Reshaping a nanobody against a PilZ domain protein

The starting design is a 126-residue nanobody (VHH) directed at a PilZ domain-containing protein from a Nitrospirota bacterium. All structures and outcomes here come from computation, and none has been checked in a laboratory. Numbering runs sequentially along each chain.

Target sequence: MDRRQHRRVPVCYLSTFSTEKKTVGNAVVLDISLGGCRVHSIALVDPGTQVDLQIALPNQPVPFAVKRALVRWARRREFGVSFMSLRPEEQESLRRLMLSARAREPIFSAGV

Starting nanobody: EVQLVESGGGLVQAGDSLRLSCTASGRTSNIIGMAWFRQAPGKEREFVSVISLEDGRTDYADSVRGRFSISADSAKNTVYLQMNSLKPEDTAVYYCAVWRRPRGANPFTRLLSAHWGQGTQVTVSS

Modelled complex:
């Protein structure tokens, strides 16, 4: 999937990411699409790095996990990733997330 | 389950300082990071500051860099946000958040849990 072909929804989800060297960084997902997401992070990563992401979703005890996401760009304290190898069930979960996020105001999440 | 309680908000004048606190209780083991976010009326929630409890690194949104300082007392499961030189534009509800990740042999298989506080109002008048 090419992330340029997918609608992006602004969100504010807590996330973590890890690289091949087992580095763990705290992150915040700032927008998300069927093809990727934009992330704020303390730790900087270079374009071309593969990361595993876990994204904490509202009202769900199990995070959404994406393996081998590819960092496409990085600047300042943000980086963008493409979801490169989503399995069919992961794609479907993401589609449902995207529909739910559009139906709700993404900035309303106080107390959850 | 983790509960977060923010405190320290209030009404102040431009140029004043405030210190916010957020204390985690309940299942607080393996908190790996703590952060502050804010949401002004009619705006989306935005990142303010974060601290990694694994290595002590911090970061700030550009709008608060140099004015706000985040710190943590891990013995008390508490994160602080010192807010100096406050401006009317800093008026918002401030939310605390934590990342919690159980310890294990492989960090890639350990499940993230994320928790948010209820928020504390900061109002800065001109």
């Amino acid at each position: 999937m090419d992330r340029r072909q997918h609608r992006r929804v602004p969100v504010c989800y807590l996330s973590t990411f890890s690289t091949e060297k087992k580095t763990v960084g705290n992150a915040v997902v700032l927008d998300i699409s069927l093809g990727g997401c934009r992330v704020h992070s303390i730790a900087l990563v270079d374009p071309g790095t593969q990361v595993d992401l876990q994204i904490a979703l509202p009202n769900q005890p199990v995070p959404f996990a994406v393996k081998r996401a590819l960092v496409r760009w990085a600047r300042r304290r943000e980086f963008g990733v493409s979801f490169m190898s989503l399995r069919p069930e992961e794609q479907e979960s993401l589609r449902r997330l995207m529909l739910s996020a559009r139906a709700r105001e993404p900035i309303f999440s106080a107390g959850v | 389950e983790v509960q977060l309680v923010e405190s320290g908000g209030g009404l102040v004048q431009a140029g004043d300082s405030l210190r916010l606190s957020c204390t985690a209780s309940g299942r607080t083991s393996n908190i790996i990071g703590m952060a502050w976010f804010r949401q002004a009326p009619g705006k989306e929630r935005e990142f303010v500051s974060v601290i990694s409890l694994e290595d002590g690194r911090t970061d700030y949104a550009d709008s608060v860099r140099g004015r706000f300082s985040i710190s943590a007392d891990s013995a008390k499961n508490t994160v602080y946000l010192q807010m100096n030189s406050l401006k009317p534009e800093d008026t918002a509800v401030y939310y605390c958040a934590v990342w919690r990740r159980p310890r294990g042999a492989n960090p890639f298989t350990r499940l993230l849990s994320a928790h948010w506080g209820q928020g504390t109002q900061v109002t800065v008048s001109s």

The nanobody lies across the target's strands, using its framework as well as its loops. Framework F37 and W116 join CDR3 residues A97, W99 and A114 around target L14. Binder V50 and R57 rest against target I42, while binder D59 and D62 form salt bridges with target R77 and R76, respectively. Binder R110 and L112 make backbone hydrogen bonds to target Q54. Below, residues belong to the binder unless marked as the target's, and each mutant is built from and compared with the running best.

1. Q: What happens with V50A in CDR2 and W99Y in CDR3?
A: Predicted binding is greatly reduced, and no reliable pose emerges. V50 covers target I42, while W99 spans target L14, N26 and V28 and hydrogen-bonds to the target's backbone at S15 and A27. Both replacements are smaller and probably leave gaps.

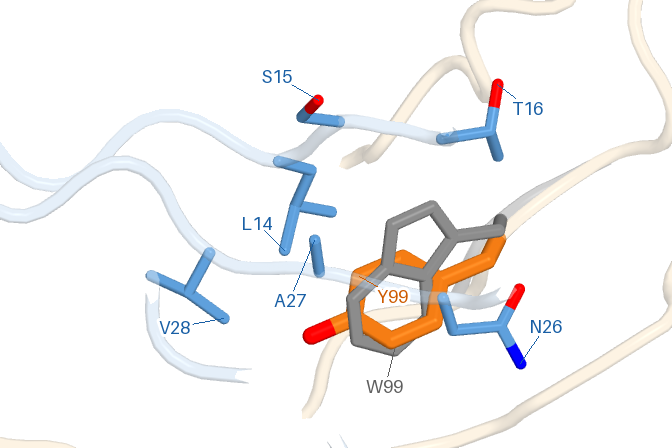
W99Y on the earlier pose near target L14, N26 and V28, with old side chains gray, new ones orange and target residues blue. Only one of the repeated predictions is pictured each time, with dashes for its possible hydrogen bonds; the description keeps to bonds found in a majority of the models.

2. Q: How does D59L in CDR2 fare with L111I in CDR3?
A: The predicted effect is strongly negative, and the placement is uncertain. Leucine cannot reproduce D59's salt bridge to target R77. Isoleucine branches nearer the backbone than L111 and may fit target P63 differently.

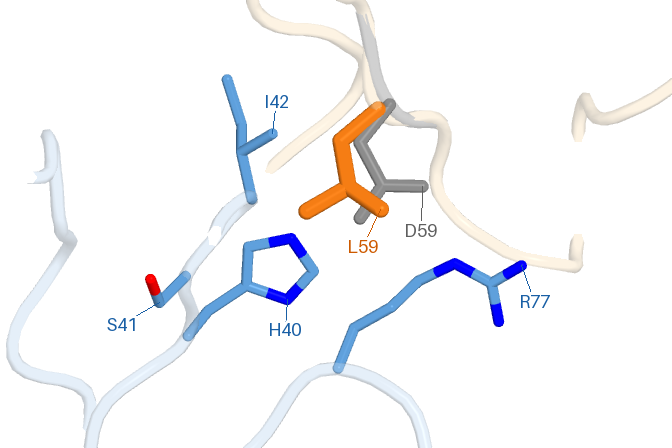
D59L on the earlier pose, with target H40, I42 and R77.

3. Q: What follows from V98L and R110K, both in CDR3?
A: This mutant is less likely to bind, by the model. Either residue at 98 only grazes target L14. K110 keeps the positive charge but loses the backbone hydrogen bond to target Q54, perhaps because the loop settles differently.

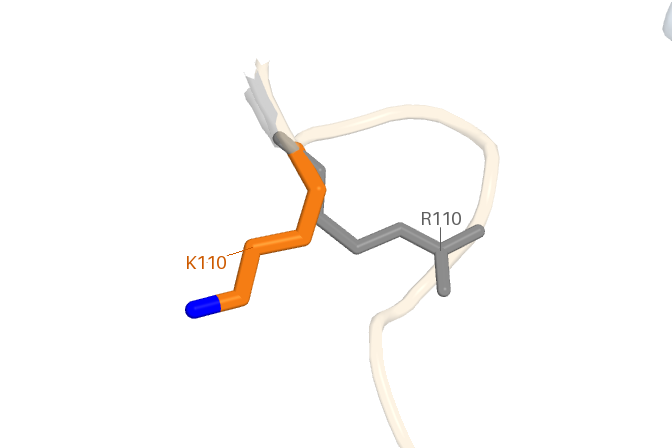
R110K, with no target residue near enough to draw.

4. Q: What do I32Y in CDR1 and R101S in CDR3 do?
A: Predicted binding is improved, making this the running best. Y32 lies against target N26, where I32 made a backbone hydrogen bond. S101 gives up arginine's hydrogen bond to target T16, and L112 gains contact with target I55. Better packing may outweigh the lost bonds, but neither mutation is tested alone.

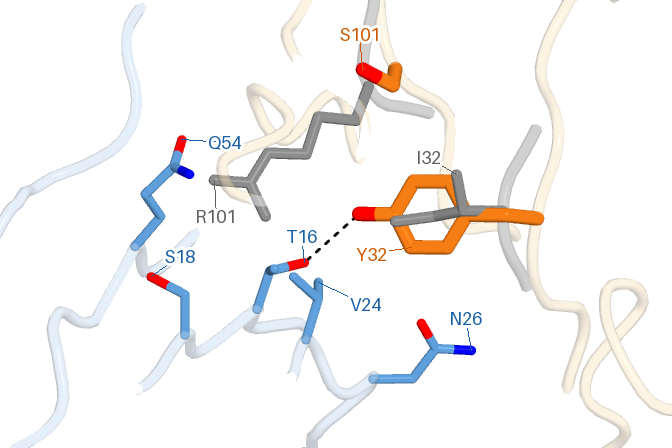
I32Y and R101S, with target T16, V24 and N26.

5. Q: What about S52T in CDR2 with F108L and T109Y in CDR3?
A: The predicted effect is positive, and these mutations are carried forward too. T52 brushes target N26 and I42, L108 meets target K22 as phenylalanine did, and Y109, like threonine, makes no lasting contact. Framework F47 now reaches target V28. These small shifts do not clearly explain the gain.

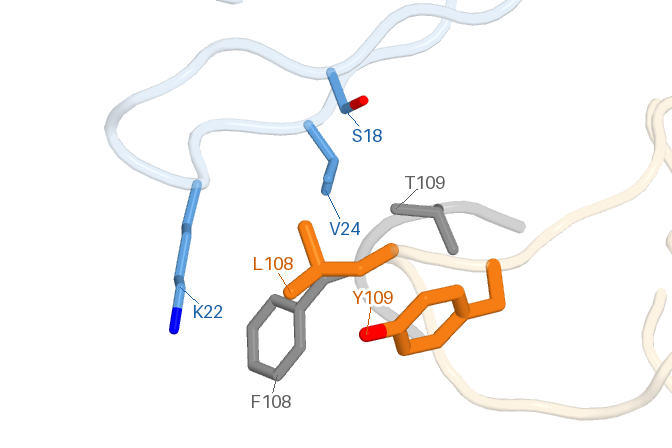
F108L and T109Y, with target S18, K22 and V24.

6. Q: How do R57T, D59E and L111Q fare together?
A: They are expected to hurt badly, and the model finds no dependable pose. In the running best, R57 hydrogen-bonds to the backbone of target I42, and D59 engages target H40, I42 and R77. Threonine may fall short, glutamate may overreach, and glutamine puts a polar group by nonpolar target P63.

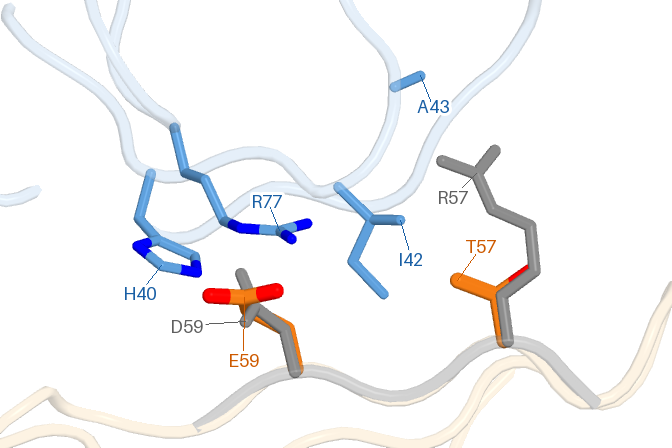
D59E and R57T on the earlier pose, with target H40, I42 and R77.

7. Q: What is the effect of G33W in CDR1 plus W99R?
A: Predicted binding is sharply reduced, with the pose unresolved. Tryptophan may crowd G33's spot beside target N26. Arginine brings charge to target L14 and V28 and, like tyrosine earlier, may fail to replace W99's broad ring.

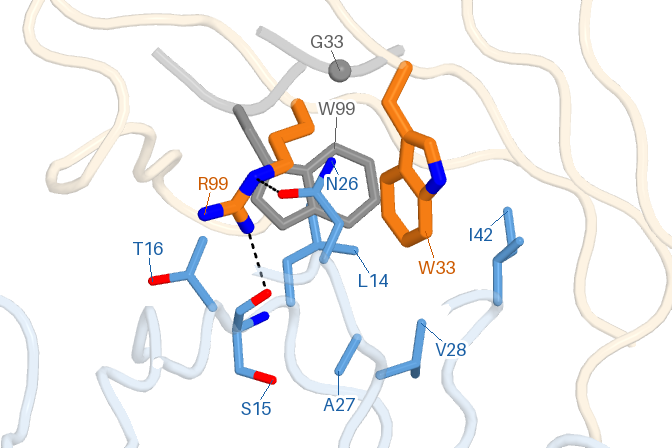
W99R and G33W, with target L14, N26 and V28.

8. Q: Where do T52N and R110V lead?
A: The mutant is much less likely to bind, by the model. N52 brushes the same residues as threonine, but positions 110 and 112 both lose their backbone hydrogen bonds to target Q54. L108 leaves target K22, and W116 leaves target L14, suggesting that this end of CDR3 has loosened.

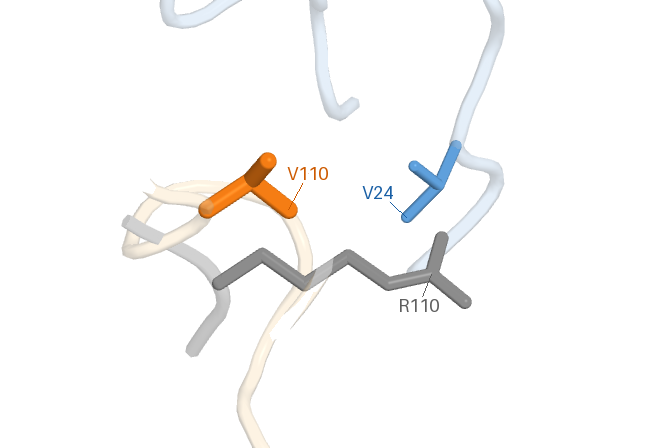
R110V, with target V24.

9. Q: What comes of V50K with R110W?
A: The predicted effect is heavily negative, and no trustworthy placement remains. Lysine puts a long, charged chain against nonpolar target I42, and tryptophan's bulk may disturb the backbone pairing with target Q54.

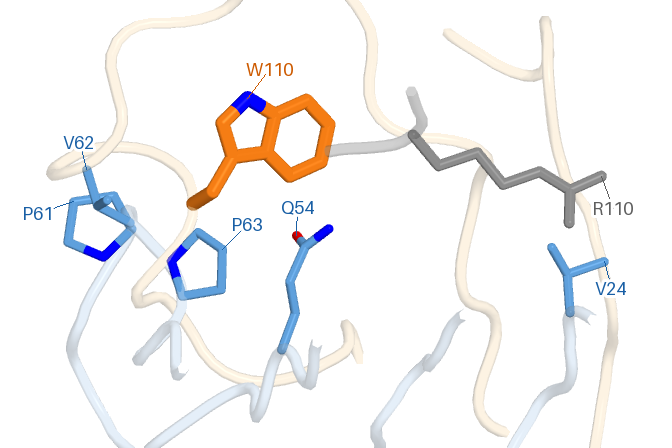
R110W on the earlier pose, with target V24, Q54 and P63.

10. Q: And R57A and D59T, with A114S in CDR3?
A: Predicted binding is much reduced, and the pose is in doubt. Alanine lacks R57's reach to the backbone of target I42, threonine lacks the charge for target R77, and serine adds a hydroxyl beside nonpolar target L14.

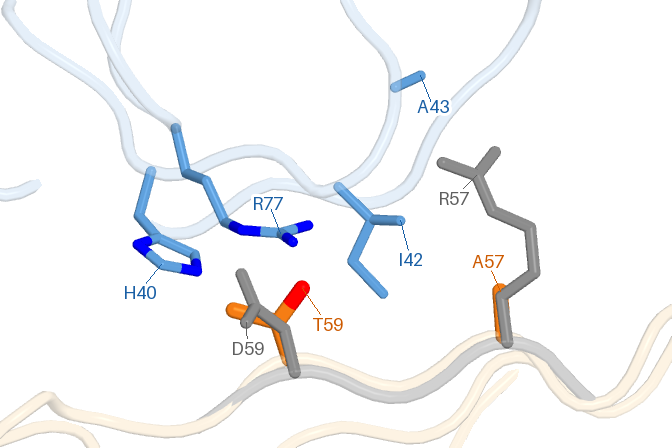
D59T and R57A on the earlier pose, with target H40, I42 and R77.

11. Q: What do G33A, A97G and P107D do?
A: They are expected to hurt considerably, leaving no credible pose. A33 adds bulk near target N26, and G97 removes a methyl group from target L14. D107 replaces a rigid ring against target V24 with a charge, possibly relaxing CDR3 as well.

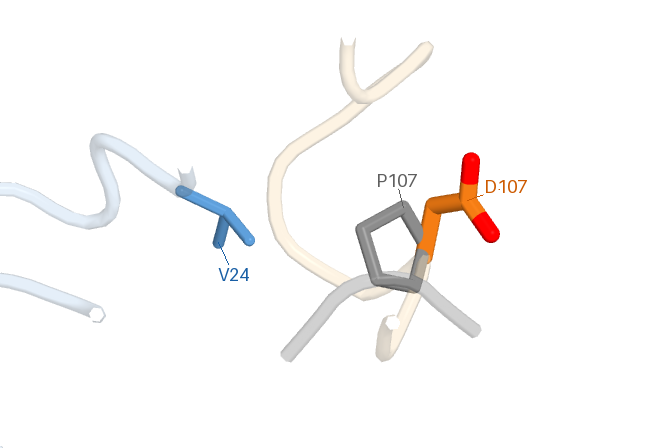
P107D, with target V24.

12. Q: How does Y32Q fare with D59E?
A: Binding becomes far less likely, by the model, which cannot settle on a pose. Glutamine removes the ring against target N26. Glutamate keeps the charge at 59, so if this mutation contributes, its extra length near target H40 and R77 is the probable reason.

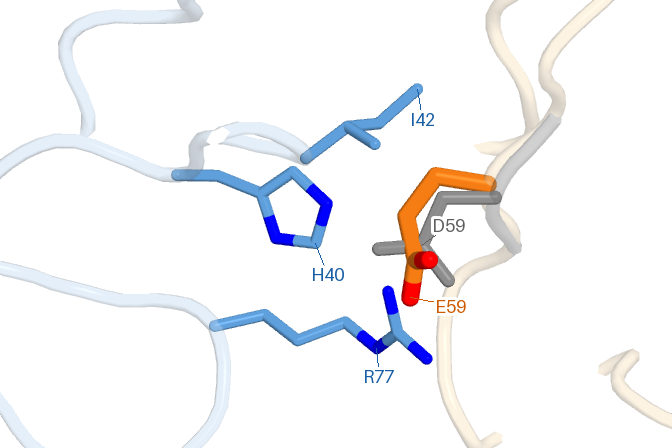
D59E on the earlier pose, with target H40, I42 and R77.

13. Q: What results from T58F in CDR2 and L108E?
A: Predicted binding is essentially unchanged, so the running best stays. F58 only skims target I42 and R77. E108 keeps contact with target K22 and adds a salt bridge, whose benefit may be offset by the cost of shedding water.

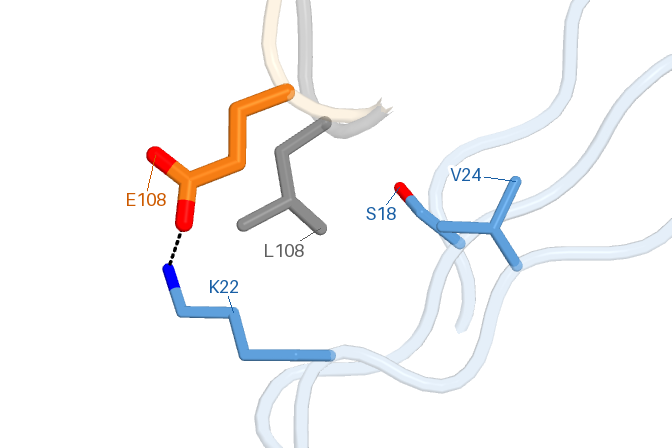
L108E, with target S18, K22 and V24.

14. Q: What happens with P107E and A114G?
A: The predicted effect is strongly negative. The pose shifts, and the new residues lose hold of target V24 and L14, respectively. L108's contact with target K22 and the backbone bonds to target Q54 also disappear. Losing proline and adding glycine may make the loop too flexible.

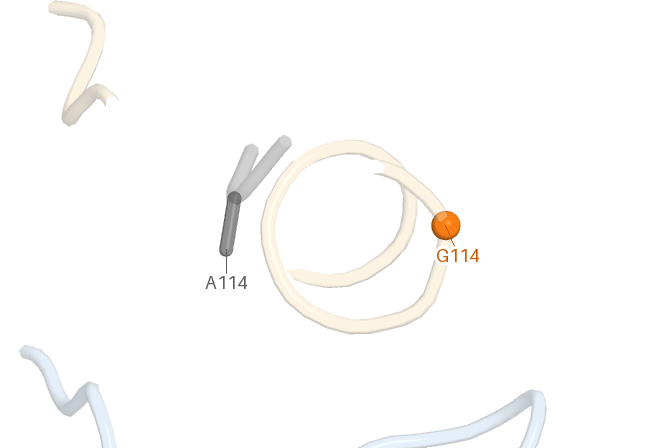
A114G, with the old binder laid onto the new pose and no target residue near enough to draw.

15. Q: How about R57I, D59I and L112S?
A: Predicted binding is severely reduced, and the placement is unreliable. Isoleucine side chains cannot supply the polar links to target H40, I42 and R77. Serine is probably too small to fill L112's place among target S15, Q54, I55, A56 and P63.

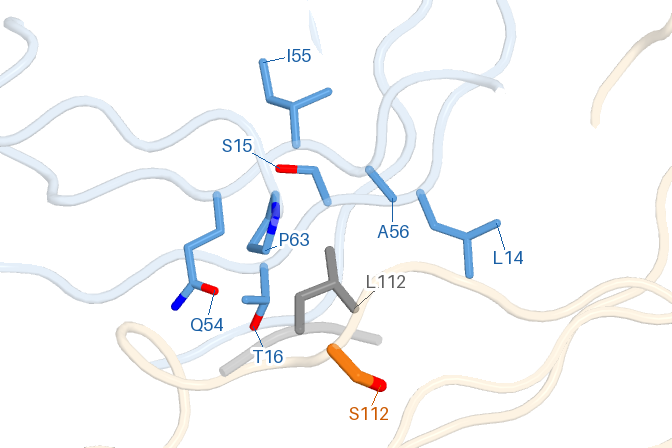
L112S on the earlier pose, with target S15, Q54, I55, A56 and P63.

16. Q: What do Y32I, R57F and R110P do?
A: They are expected to hurt greatly, and the nanobody adopts a different pose. F57 leaves target I42 for target V28, L30 and H40. I32 still meets target N26, while P110 touches target T16 and V24 and retains a backbone bond to target Q54. Losing R57's hydrogen bond may contribute to the move.

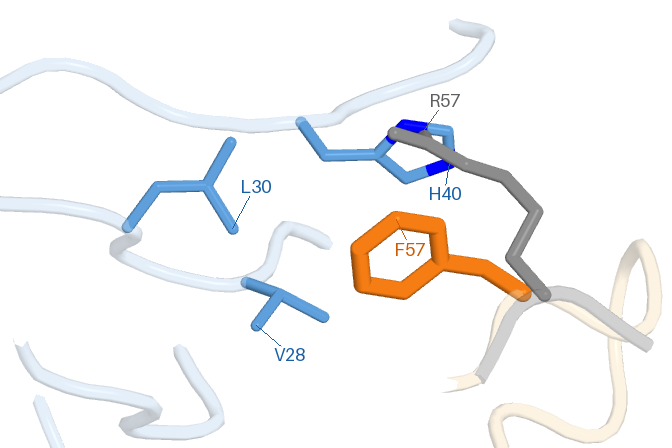
R57F, with the old binder laid onto the new pose, near target V28, L30 and H40.

The best design overall is mutant 5, carrying I32Y, S52T, R101S, F108L and T109Y. Its interface is modelled with confidence, and it is far more likely to bind than the start, by the model.

Final nanobody: EVQLVESGGGLVQAGDSLRLSCTASGRTSNIYGMAWFRQAPGKEREFVSVITLEDGRTDYADSVRGRFSISADSAKNTVYLQMNSLKPEDTAVYYCAVWRSPRGANPLYRLLSAHWGQGTQVTVSS

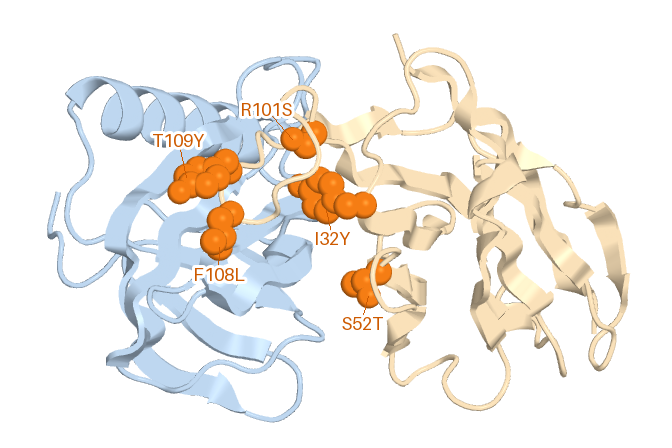
The final complex, with the target pale blue, the binder pale orange and mutated side chains as orange spheres.

Because the mutations come in groups, preferences at single positions are inferences. The predictions favor nonpolar cover over target L14 and V28, built from broad W99, small A97 and A114, and framework F37, F47 and W116. They favor compact V50 and hydrogen-bonding R57 at target I42, short, acidic D59 at target H40 and R77, and acidic D62 at target R76. In CDR3, they favor rigid P107 against target V24, leucines at 111 and 112 near target P63, and arginine at 110, with the backbone bonds to target Q54 intact. Tyrosine at 32 appears to suit target N26, while 58 and 108 seem more tolerant. The changes to avoid, on these predictions, are shrinking or charging the nonpolar contacts, enlarging G33, loosening CDR3, and assuming that a like-charged substitute at 59 or 110 will serve equally well.